# Reshaping a minibinder against a streptococcal GTP cyclohydrolase

Our target, a GTP cyclohydrolase from Streptococcaceae: MAFEQTNGRYASFGVVTSLPGEVIDSFWYVIDHYLKGVIPLKSVIRFSIKNRRGKITLVFSQEGYKNVLAVDLSSRFDPFYPSTILVMDKQGKETITLPDEVTLL

Our starting minibinder, 87 residues long: QKEIEKILEKLAERYLKDPGELVDGVFVKLFKNEKQFEKTSDELEDTEEEVAKVIKKEKGEGEVSKKVRKAVRKFFSKNLEILKKYQ

Computed backbone of the complex, before any changes:
Amino acid sequence: MAFEQTNGRYASFGVVTSLPGEVIDSFWYVIDHYLKGVIPLKSVIRFSIKNRRGKITLVFSQEGYKNVLAVDLSSRFDPFYPSTILVMDKQGKETITLPDEVTLL
Amino acid sequence: QKEIEKILEKLAERYLKDPGELVDGVFVKLFKNEKQFEKTSDELEDTEEEVAKVIKKEKGEGEVSKKVRKAVRKFFSKNLEILKKYQ
Repeated sequence: MAFEQTNGRYASFGVVTSLPGEVIDSFWYVIDHYLKGVIPLKSVIRFSIKNRRGKITLVFSQEGYKNVLAVDLSSRFDPFYPSTILVMDKQGKETITLPDEVTLL
Repeated sequence: QKEIEKILEKLAERYLKDPGELVDGVFVKLFKNEKQFEKTSDELEDTEEEVAKVIKKEKGEGEVSKKVRKAVRKFFSKNLEILKKYQ
């Protein structure tokens, strides 16, 4: 299972320039609090950023998993935010990135 | 089905460690897919409001009251009900 031993957390250029720091921190909070130890995580996991009543809802999914997890956040939704975020674990290097920044998937 | 029930039970336990998240409108819910999320997530709204009210009334930084535990479990039972409806 991925995301078991964290050796560093990073955000891509695209993520840093398109999301506020508090929203970026929320991805790590969701992973740590509601995903790790609850769902067996693969090395690439996906989030959709959705508008629910003016606030962000993150919708977690991963390939080959038959359910999605929706997490409501207190942060305001902005239609200019990316709609899709990928989070990848490479041997403990955990990176939040945009789909178009990934060349090896 | 038993895997889904285990996931929801784990989520309930995670909330019982810090129920303040529910008062702030931070809810975690399980759906079959993104399409079901979009179509059915509002079915939980009344239950979300009831849980938040119970937690606000029972507010304490230490022990989680019996009423809060019951309300959190009721919320996840409703989530399970929605999942079963769309099998």

The site centers on a target strand, Val68 to Asp72, which pairs with the binder's strand. On one side, the binder's first helix meets target Tyr34 and Val38. On the other, its second helix faces target Arg46, Lys50, Arg52 and Arg53.

Every structure and outcome here is computed, and none is measured. We compare each mutant with the reference, the best design so far.

## Tyr15Arg and Leu30Gln

Binder Tyr15 rests on target Tyr34, and Leu30 on target Asn67 and Leu69. After these substitutions, the binder shows a large predicted loss in affinity. Arg15 only grazes Tyr34, while Gln30 hydrogen-bonds to Asn67 but leaves Leu69. Losing either greasy contact could be responsible.

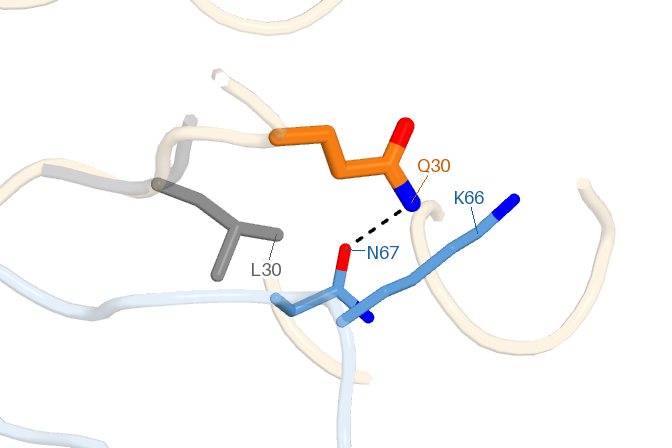
Leu30Gln near target Lys66 and Asn67, old binder overlaid on the new pose, with the old side chain gray, the new orange and target residues blue. Each close-up shows one of several predicted models, with close polar atoms joined by dashes; the description keeps to bonds found in a majority of the models.

## Phe31His

Binder Phe31 covers target Ala70, and its backbone bonds to target Asn67 and Val68. What this mutant does to predicted binding is reduce it sharply. Histidine keeps those contacts and also touches Val68, so the trouble may be a polar ring on a nonpolar patch.

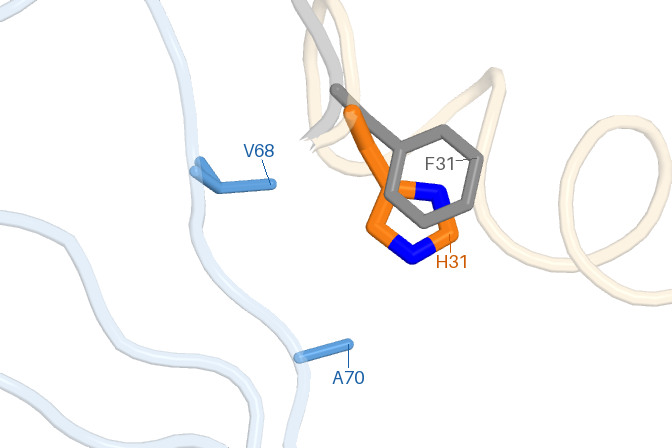
Phe31His beside target Val68 and Ala70.

## Lys32Gly and Asn33Ser

Binder Lys32 skims target Lys66, Asn67 and Val68, and Asn33 skims Val68. Basically, the pair leaves predicted binding where it is. The smaller residues also make only glancing contact, suggesting this loop supplies little direct grip.

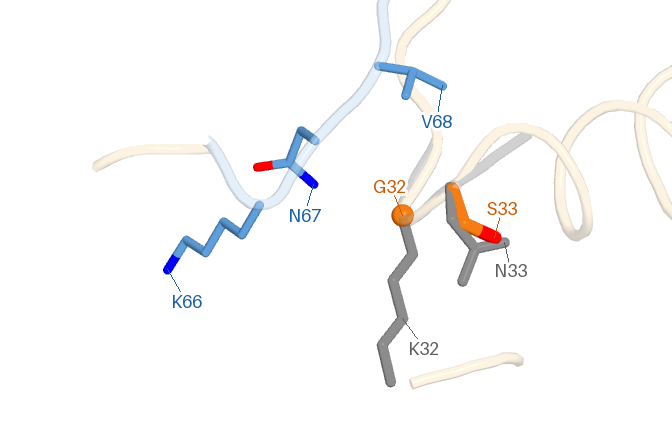
Lys32Gly and Asn33Ser near target Lys66, Asn67 and Val68.

## Leu30Arg and Phe31Leu

Together, binder Leu30 and Phe31 engage the target strand from Asn67 to Ala70. With both replaced, the binder is predicted to hold the target far less firmly. No reliable pose emerges, so we cannot read new contacts. A charge beside Leu69 and the missing ring are both plausible causes.

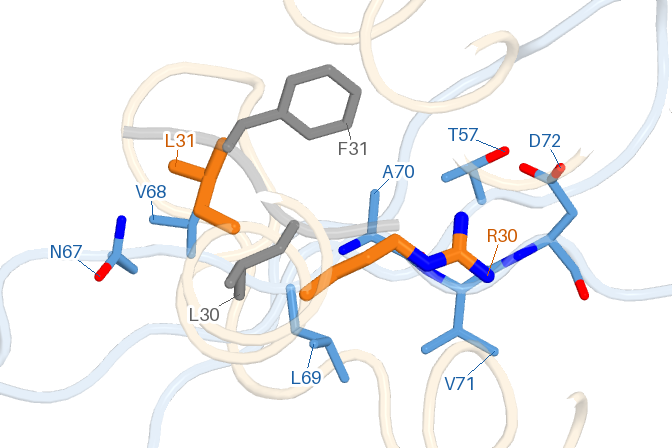
Leu30Arg and Phe31Leu overlaid on the earlier pose, near target Thr57 and Asn67 through Asp72.

## Val26Ala and Phe27Asn

Binder Val26 brushes target Asp72 and Ser74, and Phe27 pairs its backbone with Asp72. In silico, this mutant's affinity is on par with the reference. Ala26 has no lasting contact, while Asn27 keeps the backbone bond and leans on Asp72. The ring seems dispensable.

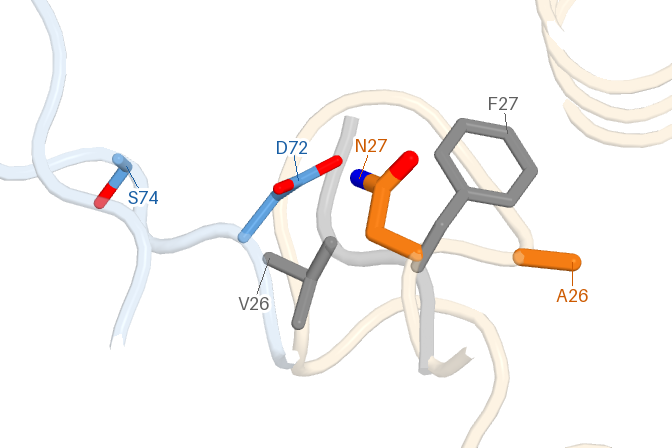
Val26Ala and Phe27Asn near target Asp72 and Ser74.

## Val28Ile and Lys29Leu

Binder Val28 nestles among target Tyr34, Leu69 and Val71. Lys29, though near target Arg52, forms a salt bridge with Asp72 and pairs its backbone with Ala70. The bottom line is much poorer predicted binding. Ile28 keeps the same partners, and Leu29 stays on Ala70 but cannot bridge to Asp72. Binder Asp42 also loses target Arg52. Lost charge pairing is a likely cause, though isoleucine's bulk may contribute.

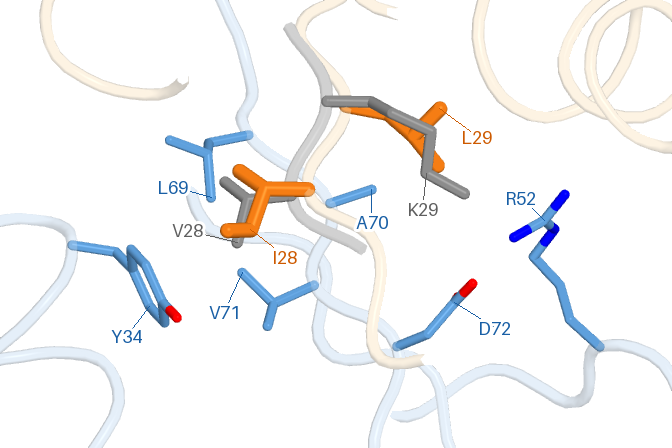
Val28Ile and Lys29Leu among target Tyr34, Arg52 and Leu69 through Asp72.

## Phe27Asn and Phe37Val

Binder Phe27 bonds through its backbone to target Asp72, and Phe37 spreads over target Lys50, Thr57, Val59 and Ala70. After these substitutions, the binder shows a predicted gain in affinity, and this mutant becomes the reference. Asn27 keeps the backbone bond, Val37 rests on Ala70, and binder Glu21 and Val26 pick up target Tyr34 and Tyr29, respectively. A smaller residue 37 may let the binder settle better, but we cannot separate the substitutions.

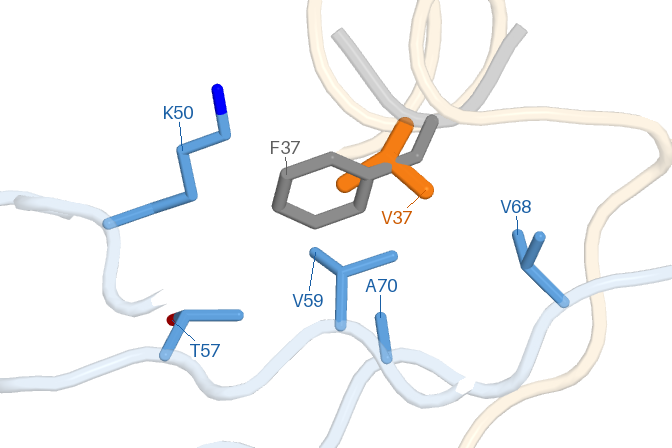
Phe37Val facing target Lys50, Thr57, Val59, Val68 and Ala70.

## Lys32Ala

Binder Lys32 lightly touches target Lys66, Asn67 and Val68. What alanine does to predicted binding is essentially nothing. The same faint contacts remain, so the long, charged side chain appears unnecessary.

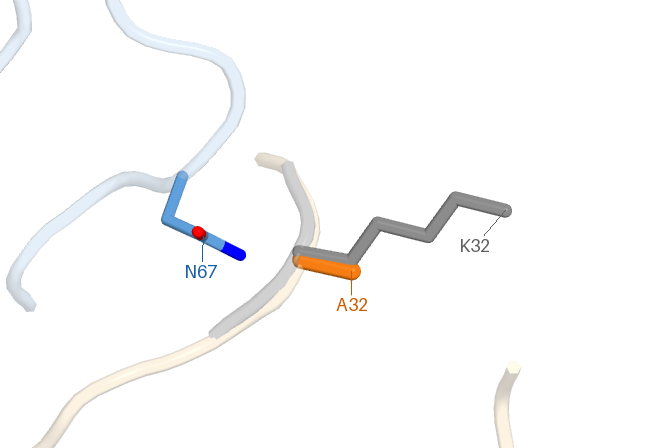
Lys32Ala beside target Asn67.

## Lys17Glu

Binder Lys17, in the first helix, has no persistent partner on the target. Basically, this substitution pushes predicted binding upward, so we carry it forward into a new reference. Glu17 only grazes target His33. Elsewhere, binder Lys10 regains a bond to target Gly37 and Leu11 settles against target Tyr34 and Leu69, while Tyr15 and Glu21 lose contacts. The benefit may be indirect, through a reseated helix.

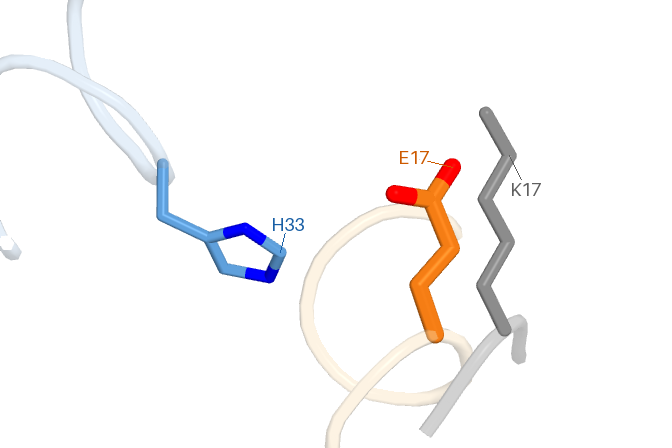
Lys17Glu near target His33.

## Val26Asn

In this reference, binder Val26 has no regular contact with the target. With asparagine there, the binder is predicted to hold on much less firmly. Asn26 gains a backbone bond to target Asp72, but binder Leu22 and Val23 leave target Leu73, and Leu22 loses its bond to Ser74. Asparagine may favor a loop shape that fits poorly.

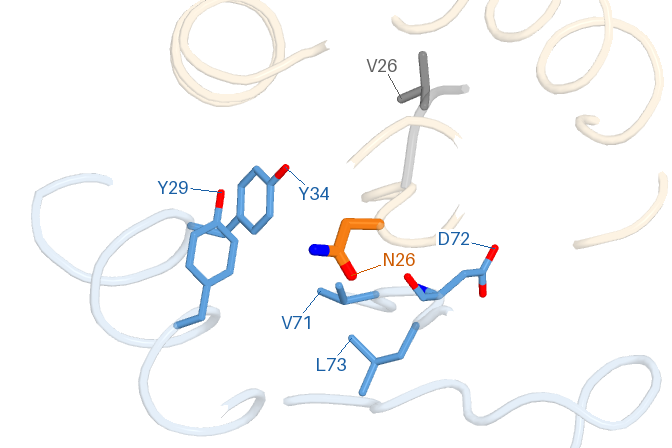
Val26Asn near target Tyr29, Tyr34, Asp72 and Leu73, with the old binder overlaid on the new pose.

## Ile4Tyr and Val37Phe

Binder Ile4 skims target Lys66 and Asn67, and Val37 now sits on target Val59 and Ala70. In silico, this mutant's affinity declines. Tyr4 lies against Asn67, and Phe37 adds target Arg52 and Thr57. However, binder Leu11 loses target Tyr34, Leu30 loses Leu69, and Glu34 loses Arg46. Either ring might be nudging the binder out of place.

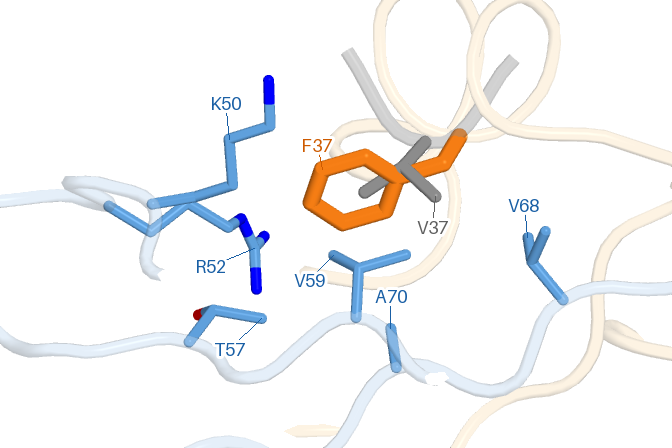
Val37Phe facing target Lys50, Arg52, Thr57, Val59 and Ala70.

## Asn33Ser

Binder Asn33 just reaches target Val68. The bottom line on serine alone is poorer predicted binding. It makes the same faint contact, so the interface offers no explanation. Its earlier tolerance came alongside Lys32Gly and in a different reference.

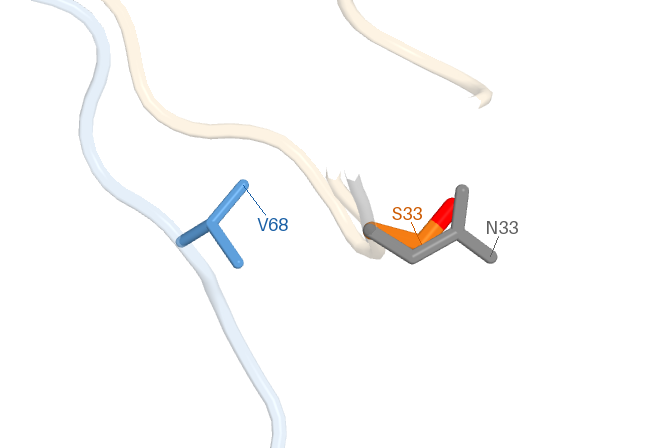
Asn33Ser beside target Val68.

## Asn33Ser and Ala52Glu

Binder Asn33 brushes target Val68, while Ala52, in the second helix, has no stable target contact. After both substitutions, the binder shows a large predicted loss in affinity. Ser33 still brushes Val68, Glu52 finds no partner, and binder Leu22 slips off target Leu73. The drop exceeds that of Asn33Ser alone, suggesting an added cost from Glu52, perhaps within the binder's fold.

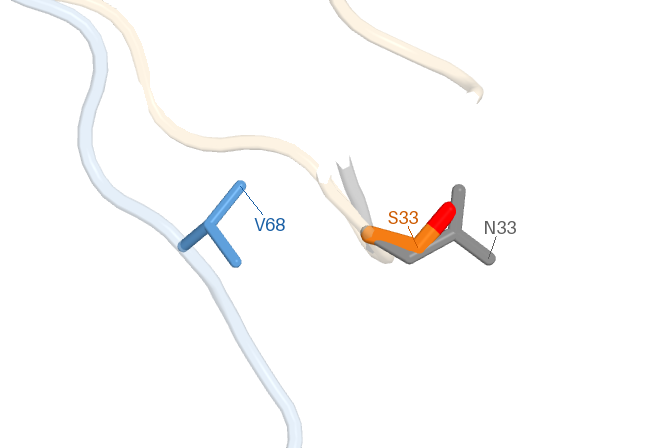
Asn33Ser, from the double mutant, beside target Val68.

## Leu22Arg

Binder Leu22 lies against target Tyr29 and Leu73, and its backbone bonds to Ser74. What arginine does to predicted binding is next to nothing. It retains only a light touch on Tyr29, and two neighboring contacts also go. This edge of the interface apparently contributes less than its appearance suggests.

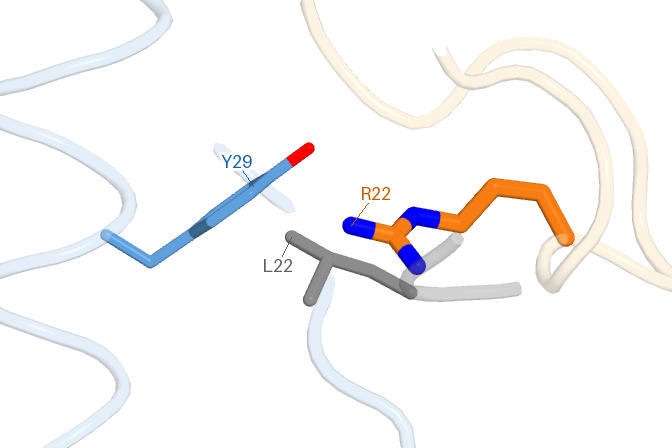
Leu22Arg near target Tyr29, with the old binder overlaid on the new pose.

## Lys29Ser

Binder Lys29 bridges to target Asp72, near Arg52, and pairs its backbone with Ala70. Basically, serine pushes predicted binding downward. The backbone bond survives, but the salt bridge goes, as it does with leucine. That bridge seems worth more than any repulsion from Arg52 costs.

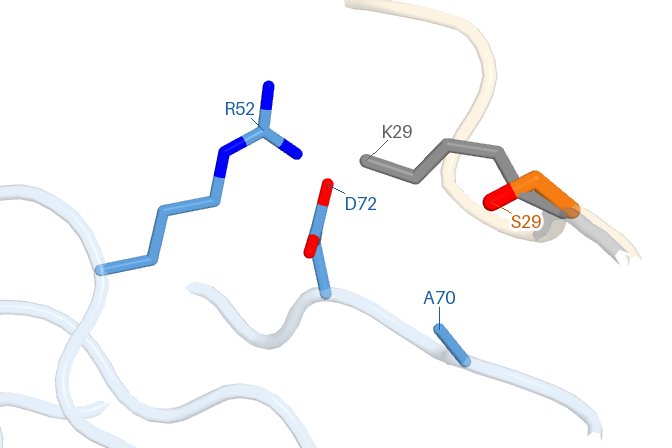
Lys29Ser near target Arg52, Ala70 and Asp72.

## Glu34Gln

Binder Glu34 forms salt bridges with target Arg46 and Lys50, hydrogen-bonds to Ser48 and touches Val59. With glutamine, the binder is predicted to hold the target less firmly. Only the Val59 contact remains. The two side chains are nearly the same shape, so the negative charge is probably what this basic patch needs.

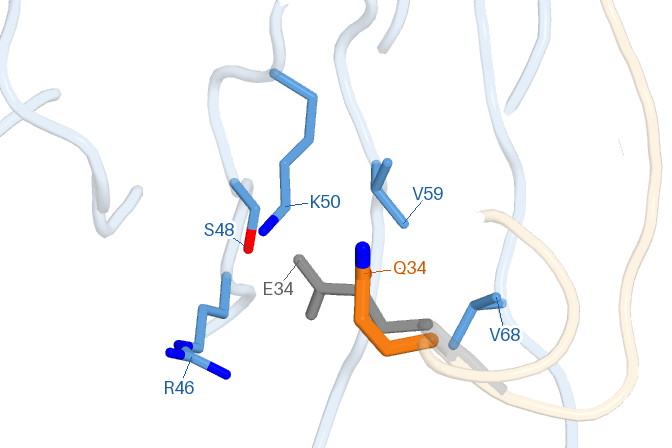
Glu34Gln among target Arg46, Ser48, Lys50 and Val59.

## Val26Asn and Glu45Asp

Binder Val26 lacks a steady partner, while Glu45 lies along target Arg53 in a salt bridge. In silico, this mutant's affinity falls below the reference. Asp45 bridges to both target Arg52 and Arg53, and Asn26 bonds to the backbone of target Ser74, but binder Leu22 loses its contacts. The loop again looks rearranged. Since the loss is smaller than with Val26Asn alone, Asp45 may partly compensate.

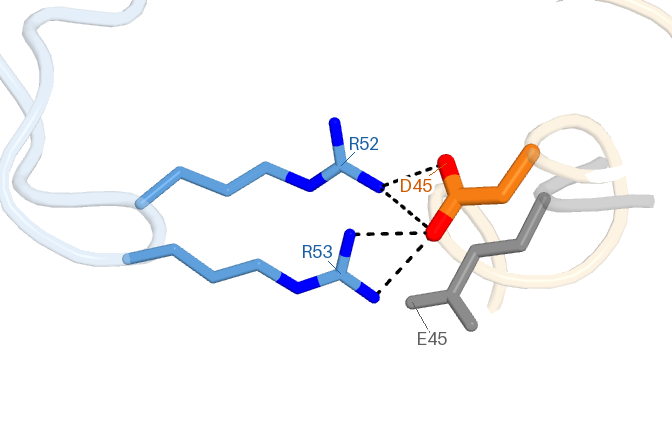
Glu45Asp beside target Arg52 and Arg53.

## Asn27Leu

In this reference, binder Asn27 hydrogen-bonds to target Tyr34 and pairs its backbone with Asp72. The bottom line on leucine is weaker predicted binding. Both bonds disappear, leaving a glancing contact with target Ala70. Phenylalanine makes the backbone bond in the starting design, so leucine's shape may matter as well as its lack of polarity.

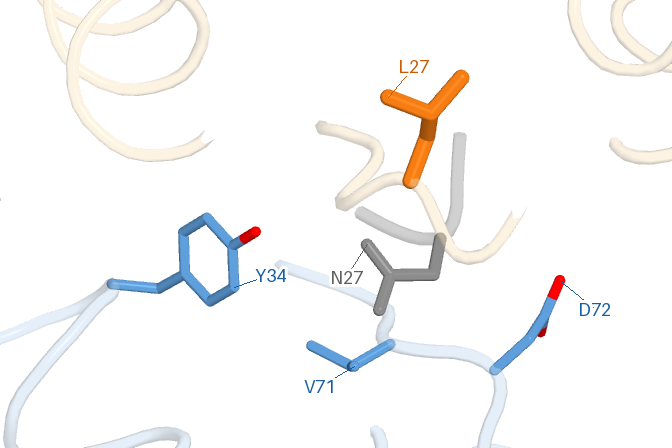
Asn27Leu near target Tyr34, Val71 and Asp72.

## Leu22Thr

Binder Leu22 contacts target Tyr29, Leu73 and Ser74. After this substitution, the binder shows predicted parity in affinity with the reference. Thr22 has no sustained contact at all. As with arginine, leucine's contacts seem expendable, so losing them is unlikely to explain the Val26Asn results by itself.

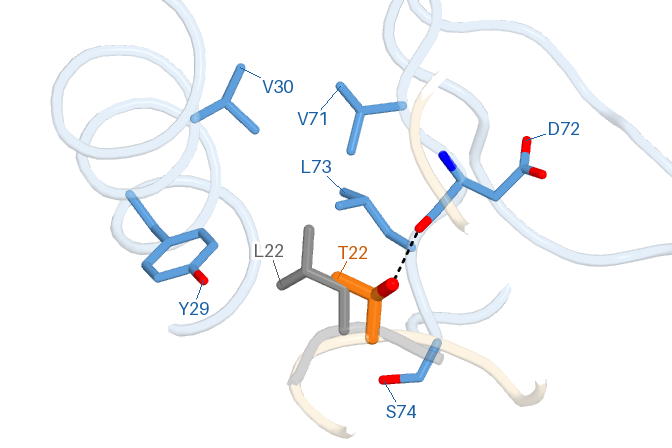
Leu22Thr near target Tyr29, Val30, Leu73 and Ser74.

## What this target wants

The best design carries Lys17Glu, Phe27Asn and Phe37Val, and is predicted to bind better than the start, with a confidently modelled interface.

Its sequence: QKEIEKILEKLAERYLEDPGELVDGVNVKLFKNEKQVEKTSDELEDTEEEVAKVIKKEKGEGEVSKKVRKAVRKFFSKNLEILKKYQ

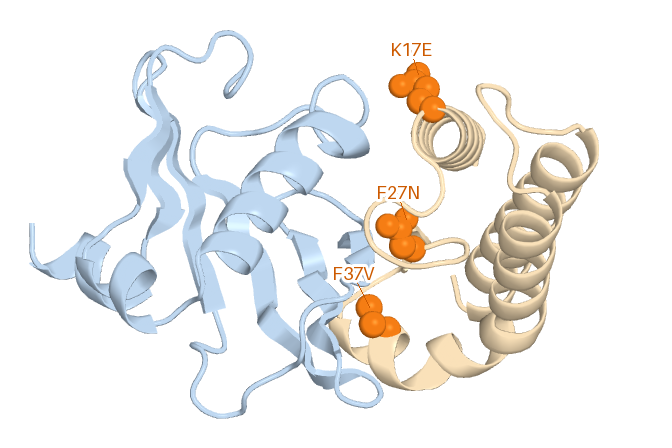
The final complex, target pale blue and binder pale orange, with side chains that differ from the start as orange spheres.

The predictions favor a binder strand that pairs with target Val68, Ala70 and Asp72. Along it, they favor lysine at 29 for target Asp72 and phenylalanine at 31 over target Ala70. Nonpolar Val28 and Leu30 cover target Leu69, though neither is tested alone.

In the second helix, they favor glutamate at 34 for target Arg46 and Lys50, while acidic residues at 42, 45 and 48 meet target Arg52 and Arg53. Valine at 37 is favored together with asparagine at 27. In the first helix, Leu11 and Arg14 rest on target Tyr34 and Val38, and glutamate beats lysine at 17.

Binder positions 22 and 32 look tolerant. The models argue against removing the charges at 29 or 34, or introducing histidine at 31 or leucine at 27. They also disfavor asparagine at 26, serine at 33 and probably glutamate at 52, even though the residues replaced there hardly meet the target.